Substitutions in a nanobody directed at Alcanivorax TusD

The starting design was a 120-residue nanobody (VHH) modelled against the sulfurtransferase complex subunit TusD from Alcanivorax. All structures and binding effects described here were predicted by computation, and none was measured experimentally.

Target sequence: MQFAILVNAAADSPAALTALLSCKALHAHPDHQLYRLFFYSDGIHLCHRHAWRGDGDNANAAQQWQQWVQESGIHAEVCVGAAQRRGIVAGDTGHTLADGFSLVGLGQWADAMINAQRVLQFG

Starting design: QVQLQESGGGLVQAGGSLRLSCAASGRISSNYLFAWFRQTPGKEREFVAAIIWGDGNTLYADSVKGRLTISRGNAKNTVSLQMNVLKPDDTAVYYCAAGDLISGSGFQYWGQGTQVTVSS

This is the structural model for those sequences.
Amino acid sequence: MQFAILVNAAADSPAALTALLSCKALHAHPDHQLYRLFFYSDGIHLCHRHAWRGDGDNANAAQQWQQWVQESGIHAEVCVGAAQRRGIVAGDTGHTLADGFSLVGLGQWADAMINAQRVLQFG
Amino acid sequence: QVQLQESGGGLVQAGGSLRLSCAASGRISSNYLFAWFRQTPGKEREFVAAIIWGDGNTLYADSVKGRLTISRGNAKNTVSLQMNVLKPDDTAVYYCAAGDLISGSGFQYWGQGTQVTVSS
Repeated sequence: MQFAILVNAAADSPAALTALLSCKALHAHPDHQLYRLFFYSDGIHLCHRHAWRGDGDNANAAQQWQQWVQESGIHAEVCVGAAQRRGIVAGDTGHTLADGFSLVGLGQWADAMINAQRVLQFG
Repeated sequence: QVQLQESGGGLVQAGGSLRLSCAASGRISSNYLFAWFRQTPGKEREFVAAIIWGDGNTLYADSVKGRLTISRGNAKNTVSLQMNVLKPDDTAVYYCAAGDLISGSGFQYWGQGTQVTVSS
């Protein structure tokens, strides 16, 4: 089954980690597919290169997300408008988007709403 | 809640044009996605075109690109589908659908459909 996942969850909320665990499970499942993974609203902060890195007792959600995206090769998409409003940009100067994430428009998420078999939202 | 009503269907000769309209009642926000789907008997519903209400960004099925155009209508809370160079294959019931892009709920609202018949 093809899933589209919308991540609105703030980095310090339980939903941010729940979303990550759900995406990992869907990606590993032989009968399911992560068709699209899209970050919006407060979820934008999970995709910031300089997100807070934790104090040694806990890995923060942003670090775990970014590590998994890089390791898995999953296409992780970030709403460009929401990202820019929150200081997340890609480019030659002031690049703050974490590695493995791509800035895209709402049209990519509209495609997921049209073509995915299941849509889930976290946050 | 949102209610959708299609209009403008009918019989048209191949090569002709037709304009469908979808009137929405209720609360519509800028992040709503409006779409047209079509269905022929014995087949699954097929995506035709979509428009993001707030910014007017559009998406089209490959089978209709260049012939069909979705836009916001002139009347309040309406969406139009301009259908040009119609073919018999375009014969179907056309449904208007809508949903909030960022709620994660998909297309929650559907109209009753309007029949389009293209004769040779």

Numbering runs sequentially along each chain, not by an antibody scheme. The interface centred on a hydrophobic helical patch of the target formed by Leu106, Trp109, Ala110, Met113 and Ile114. The binder covered it with Leu33 (CDR1), Phe47 (framework), Ile52 and Leu59 (CDR2), and Leu101 and Phe107 (CDR3). Substitutions below always refer to the binder, and the starting design served as the first lead.

(1) Changing Leu33 to Asp was predicted to weaken binding greatly. Leucine had rested against target Ala110, Met113 and Ile114, whereas the candidate could not be placed reliably. Burying a carboxylate among these nonpolar residues was probably too costly.

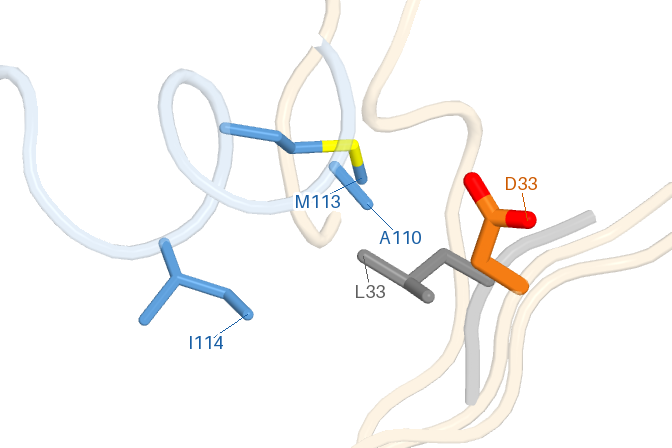
Leu33 to Asp, overlaid on the earlier pose, with the old side chain gray, the new one orange, and target Ala110, Met113 and Ile114 blue. Dashes in these pictures mark polar contacts in a single prediction; the text counts only contacts that most of the models share.

(2) Leu101 to Met and Ile102 to Val, both in CDR3, together ranked better, and the candidate became the current lead. Met101 kept the backbone hydrogen bond to target Trp109 and the packing against Trp109, Ala110 and Met113, and also reached Leu106. Val102 stayed against target Tyr40 and added a backbone hydrogen bond to Asn8. Either substitution could have supplied the gain.

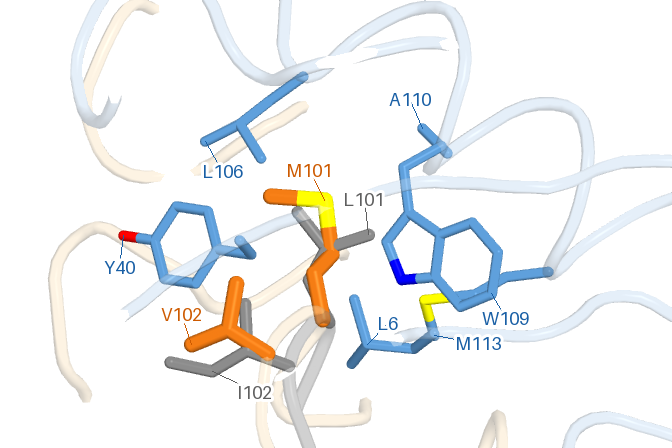
Leu101 to Met and Ile102 to Val, with target Tyr40, Leu106, Trp109, Ala110 and Met113.

(3) With Leu33 to Met, the candidate ranked worse than the current lead. Both side chains touched target Ala110, Met113 and Ile114, so the contacts did not explain the difference.

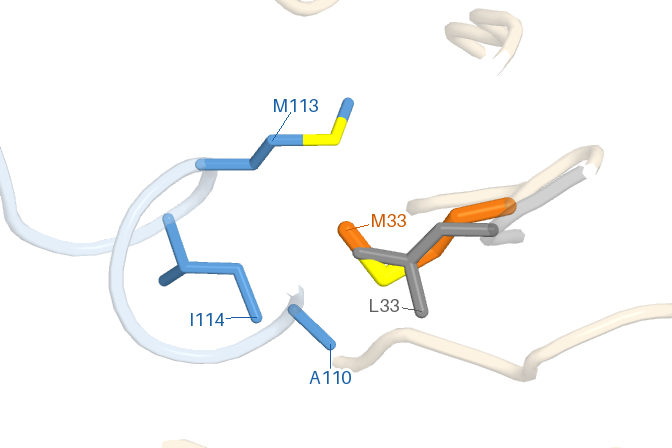
Leu33 to Met, beside target Ala110, Met113 and Ile114.

(4) Phe107 to Arg, in CDR3, ranked far worse. The aromatic ring had covered target Met113 and Ile114, and no dependable binding mode emerged with arginine, whose charge was presumably ill suited to that greasy surface.

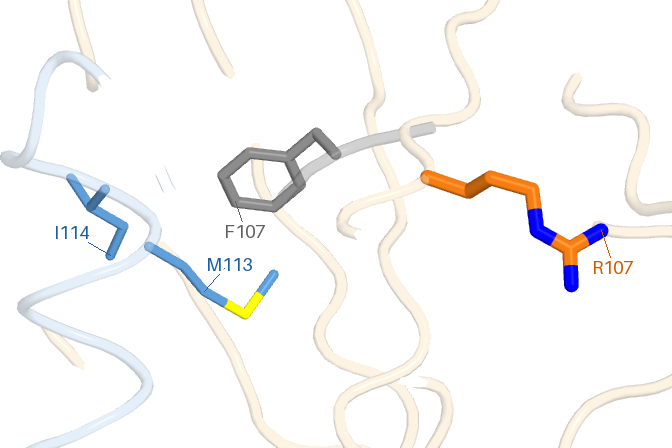
Phe107 to Arg, overlaid on the earlier pose, with target Met113 and Ile114.

(5) Pairing Leu33 to Phe with Ser105 to Glu was predicted to weaken binding sharply. Leu33 had sat on the helical patch, while Ser105 in CDR3 only grazed target Val119. The candidate's placement was uncertain, and either the ring's bulk or the new charge could have been responsible.

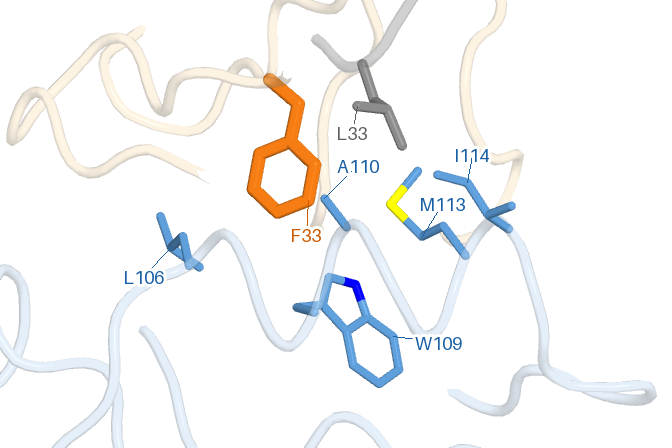
Leu33 to Phe, among target Leu106, Trp109, Ala110, Met113 and Ile114.

(6) The candidate carrying Leu33 to Tyr and Met101 to Trp ranked far worse. The original side chains had shared target Ala110 and Met113, and two large aromatics may have overcrowded that space, although no reliable complex was available to show it.

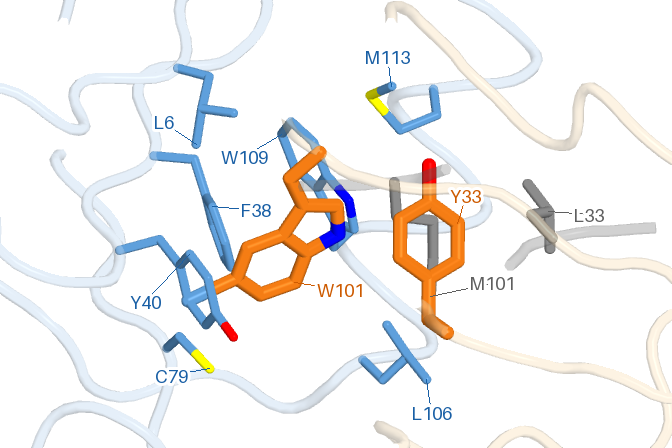
Leu33 to Tyr and Met101 to Trp, with target residues including Tyr40, Leu106, Trp109 and Met113.

(7) Met101 to Trp alone also ranked far worse. Methionine had fitted against target Leu106, Trp109, Ala110 and Met113, but the candidate found no convincing orientation. This substitution was therefore disruptive without Tyr33, perhaps because a rigid indole could not follow methionine's flexible path.

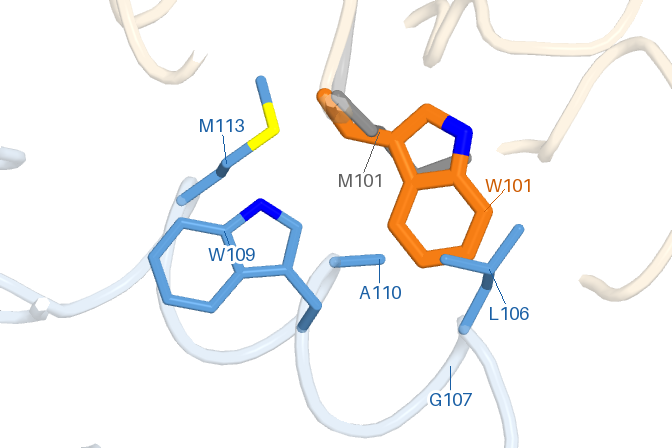
Met101 to Trp, overlaid on the earlier pose, with target Leu106, Trp109, Ala110 and Met113.

(8) A large loss in predicted binding followed from Leu33 to Val. Valine retained target Met113 but gave up Ala110 and Ile114, suggesting that this position needed reach as well as hydrophobicity.

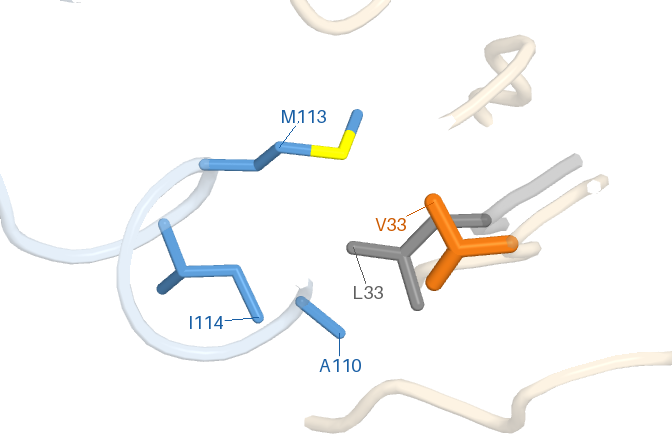
Leu33 to Val, with target Ala110, Met113 and Ile114.

(9) Val102 to Ala left the ranking essentially unchanged and was not carried forward. Alanine preserved the backbone hydrogen bond to target Asn8 and the contact with Tyr40, so valine's extra methyl groups apparently mattered little in this pose. Elsewhere, binder Asn31 gained a hydrogen bond to target Tyr40, while binder Leu33 lost target Ile114.

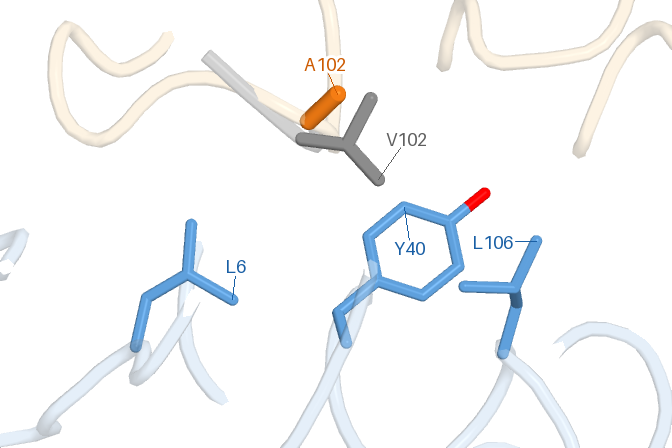
Val102 to Ala, with target Leu6, Tyr40 and Leu106.

(10) Leu59 to Ser, in CDR2, was predicted to strengthen binding and entered the current lead. Leucine had lain against target Asp111, whereas serine sat against Gly105 and Leu106 and hydrogen-bonded to the Leu106 backbone. The whole binder shifted: framework Phe37 met target Ile114, and Phe47 moved from Ile114 to Gly107 and Ala110. Binder Leu33 and Met101 lost target Ile114 and Leu106, respectively. A small polar side chain plausibly allowed a closer approach to the target backbone.

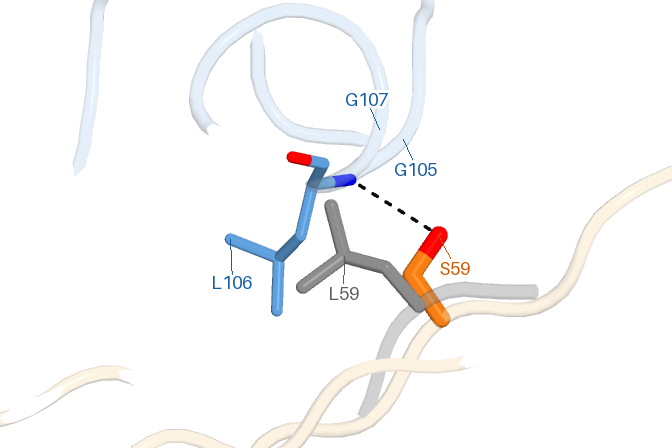
Leu59 to Ser, with the old binder overlaid on the new pose beside target Gly105, Leu106 and Gly107.

(11) Reverting Met101 to Leu ranked far worse. In the shifted pose, Met101 had both packed against target Trp109 and made a backbone hydrogen bond to it. Leucine kept the packing but lost the bond, and it touched target Leu6 while binder Val102 ceased to. Binder Ser59 gained a hydrogen bond to the target Gly107 backbone. The branched side chain may have seated CDR3 less well.

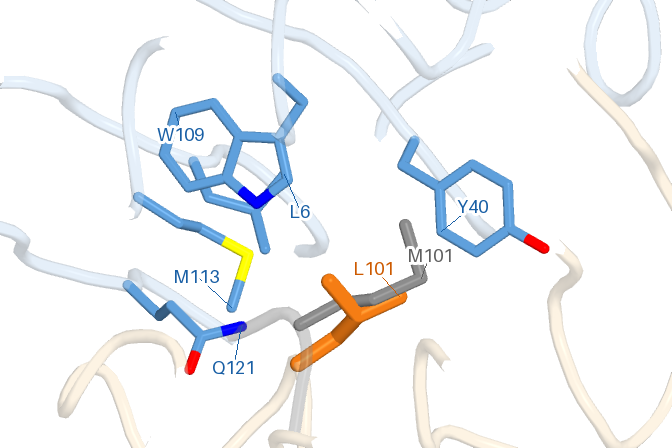
Met101 to Leu, with the old binder overlaid on the new pose near target Leu6, Tyr40 and Trp109.

(12) Leu33 to Ile ranked worse than the current lead. Like valine, isoleucine held target Met113 but lost Ala110, suggesting that branching next to the backbone fitted this site poorly. Target Tyr40 also exchanged its contact with binder Ile52 for one with Met101.

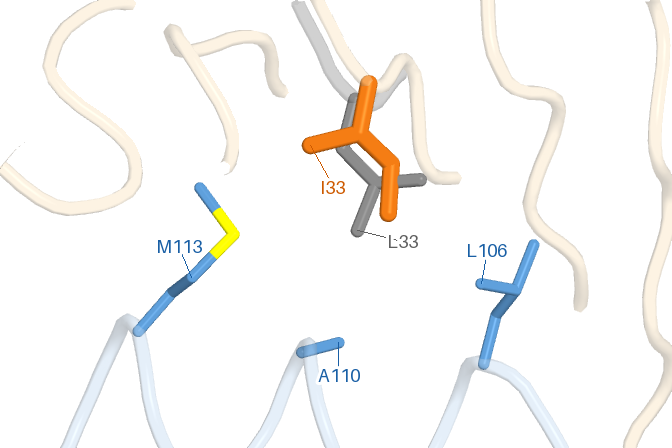
Leu33 to Ile, with target Leu106, Ala110 and Met113.

(13) Together, Ile52 to Tyr in CDR2 and Gly106 to Phe in CDR3 were predicted to weaken binding greatly. Tyr52 kept target Tyr40 but lost Leu106. Where glycine had only brushed target Met113, phenylalanine lay against Met113, Ala116, Gln117 and Val119. Other contacts formed too, but binder Leu33 lost target Met113, binder Ala50 lost target Leu106, and the Met101 backbone bond to target Trp109 disappeared. Added bulk at either site may have displaced the central contacts.

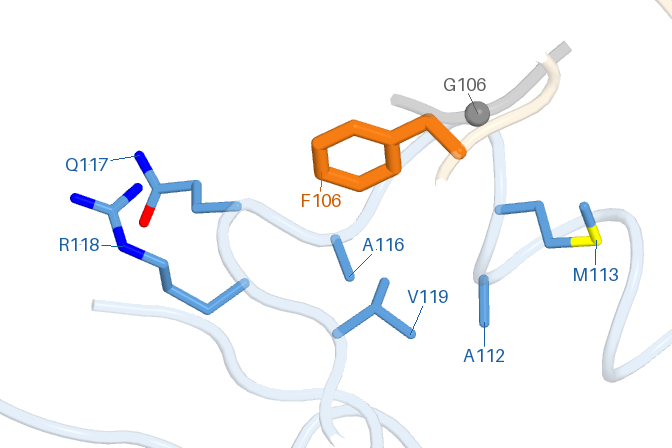
Gly106 to Phe, with target residues including Met113, Ala116, Gln117 and Val119.

(14) The Val102 to Asp candidate ranked worse. Valine now rested on target strand residues Leu6 and Gln121, and aspartate kept only Gln121, although binder Met101 gained target Tyr40. A carboxylate was probably a poor neighbour for the nonpolar Leu6.

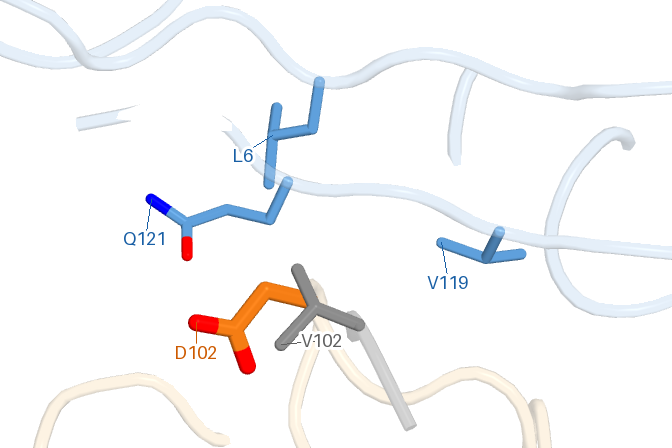
Val102 to Asp, with target Leu6, Val119 and Gln121.

(15) Leu33 to Met, now in the Ser59 background, ranked better and was adopted into the current lead. Methionine kept leucine's contacts with target Ala110 and Met113 and extended to Leu106 and Trp109. Target Tyr40 again passed from binder Ile52 to Met101. The same substitution had added no contacts in candidate 3, so the shifted pose seemingly gave the long, unbranched side chain more hydrophobic surface to reach.

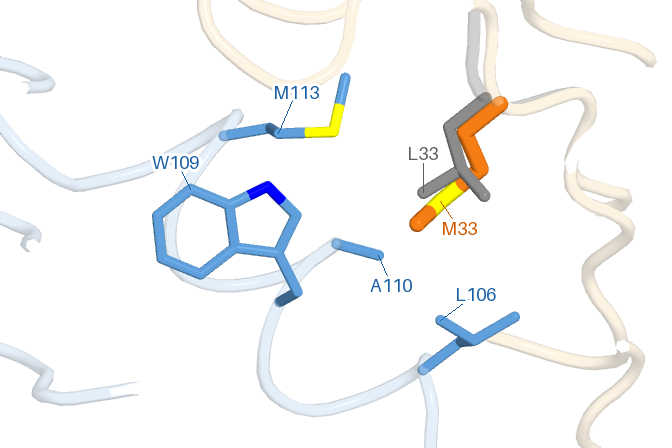
Leu33 to Met, with target Leu106, Trp109, Ala110 and Met113.

(16) Combining Asn31 to Asp with Ser59 to Leu ranked far worse. Asn31 in CDR1 had no consistent partner, whereas Ser59 had hydrogen-bonded to the target Leu106 backbone. The candidate could not be positioned with confidence. Loss of the serine hydroxyl was a plausible cause, but the new charge could not be excluded.

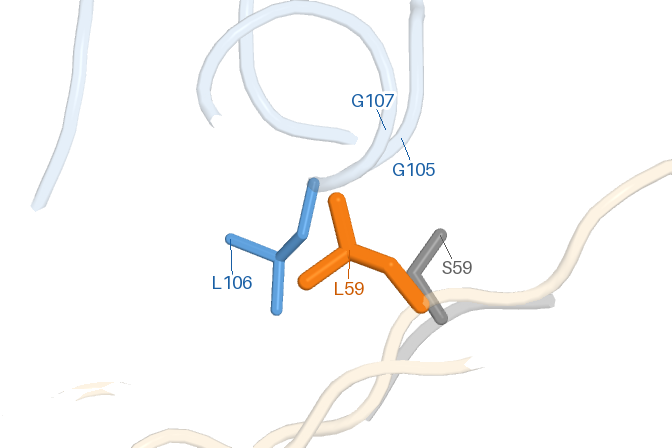
Ser59 to Leu, overlaid on the earlier pose, with target Gly105, Leu106 and Gly107.

(17) Asp55 to Gly, in CDR2, was predicted to weaken binding substantially. Aspartate had hydrogen-bonded to target Tyr40, while glycine made no lasting contact, and binder Asn57 also stopped packing against target Arg85. Both the missing bond and a more flexible loop may have contributed.

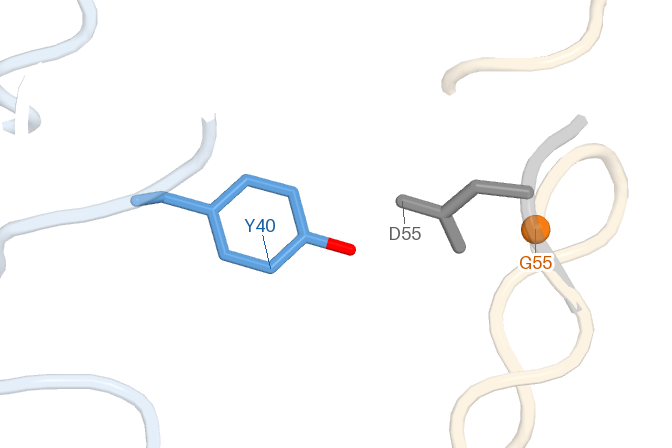
Asp55 to Gly, with target Tyr40.

Candidate 15 was the best design overall. It carried Leu33 to Met, Leu59 to Ser, Leu101 to Met and Ile102 to Val, ranked far better than the starting design, and had a confidently predicted interface.

Final design: QVQLQESGGGLVQAGGSLRLSCAASGRISSNYMFAWFRQTPGKEREFVAAIIWGDGNTSYADSVKGRLTISRGNAKNTVSLQMNVLKPDDTAVYYCAAGDMVSGSGFQYWGQGTQVTVSS

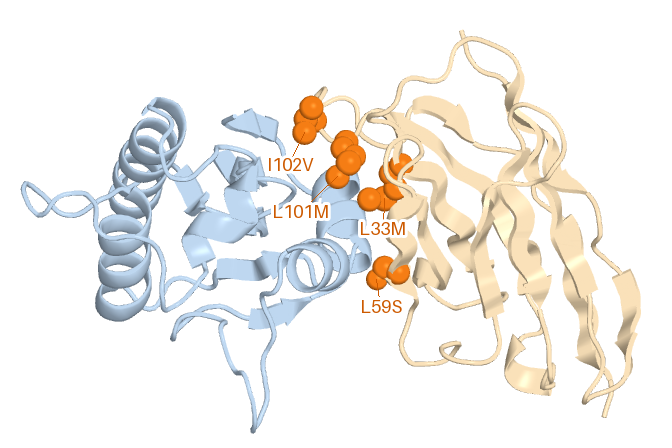
The final complex, with the target pale blue, the binder pale orange, and side chains that differ from the start as orange spheres.

Overall, the predictions favored a binder that covered the target's helical patch, from Leu106 to Ile114, with closely fitted nonpolar side chains. Flexible methionines suited binder positions 33 and 101, though Met33 was preferred only after Ser59 and the accompanying shift in pose. Binder Phe107 covered target Ala110, Met113 and Ile114, with Phe37, Phe47, Ala50 and Ile52 completing the binder's hydrophobic face, while a small nonpolar residue at position 102 met target Leu6 and Gln121. Around this core, the favored design made hydrogen bonds from Ser59 to the target Leu106 backbone, from Asp55 to target Tyr40, and from Asn57 to target Tyr40 and Arg85.

The predictions disfavored the charged residues tried at binder positions 33, 102 and 107, beta-branched residues at 33, tryptophan or a return to leucine at 101, and glycine at 55. Aromatics at binder positions 33, 52 and 106 also appeared in poorly ranked candidates, but each was tested only alongside another substitution.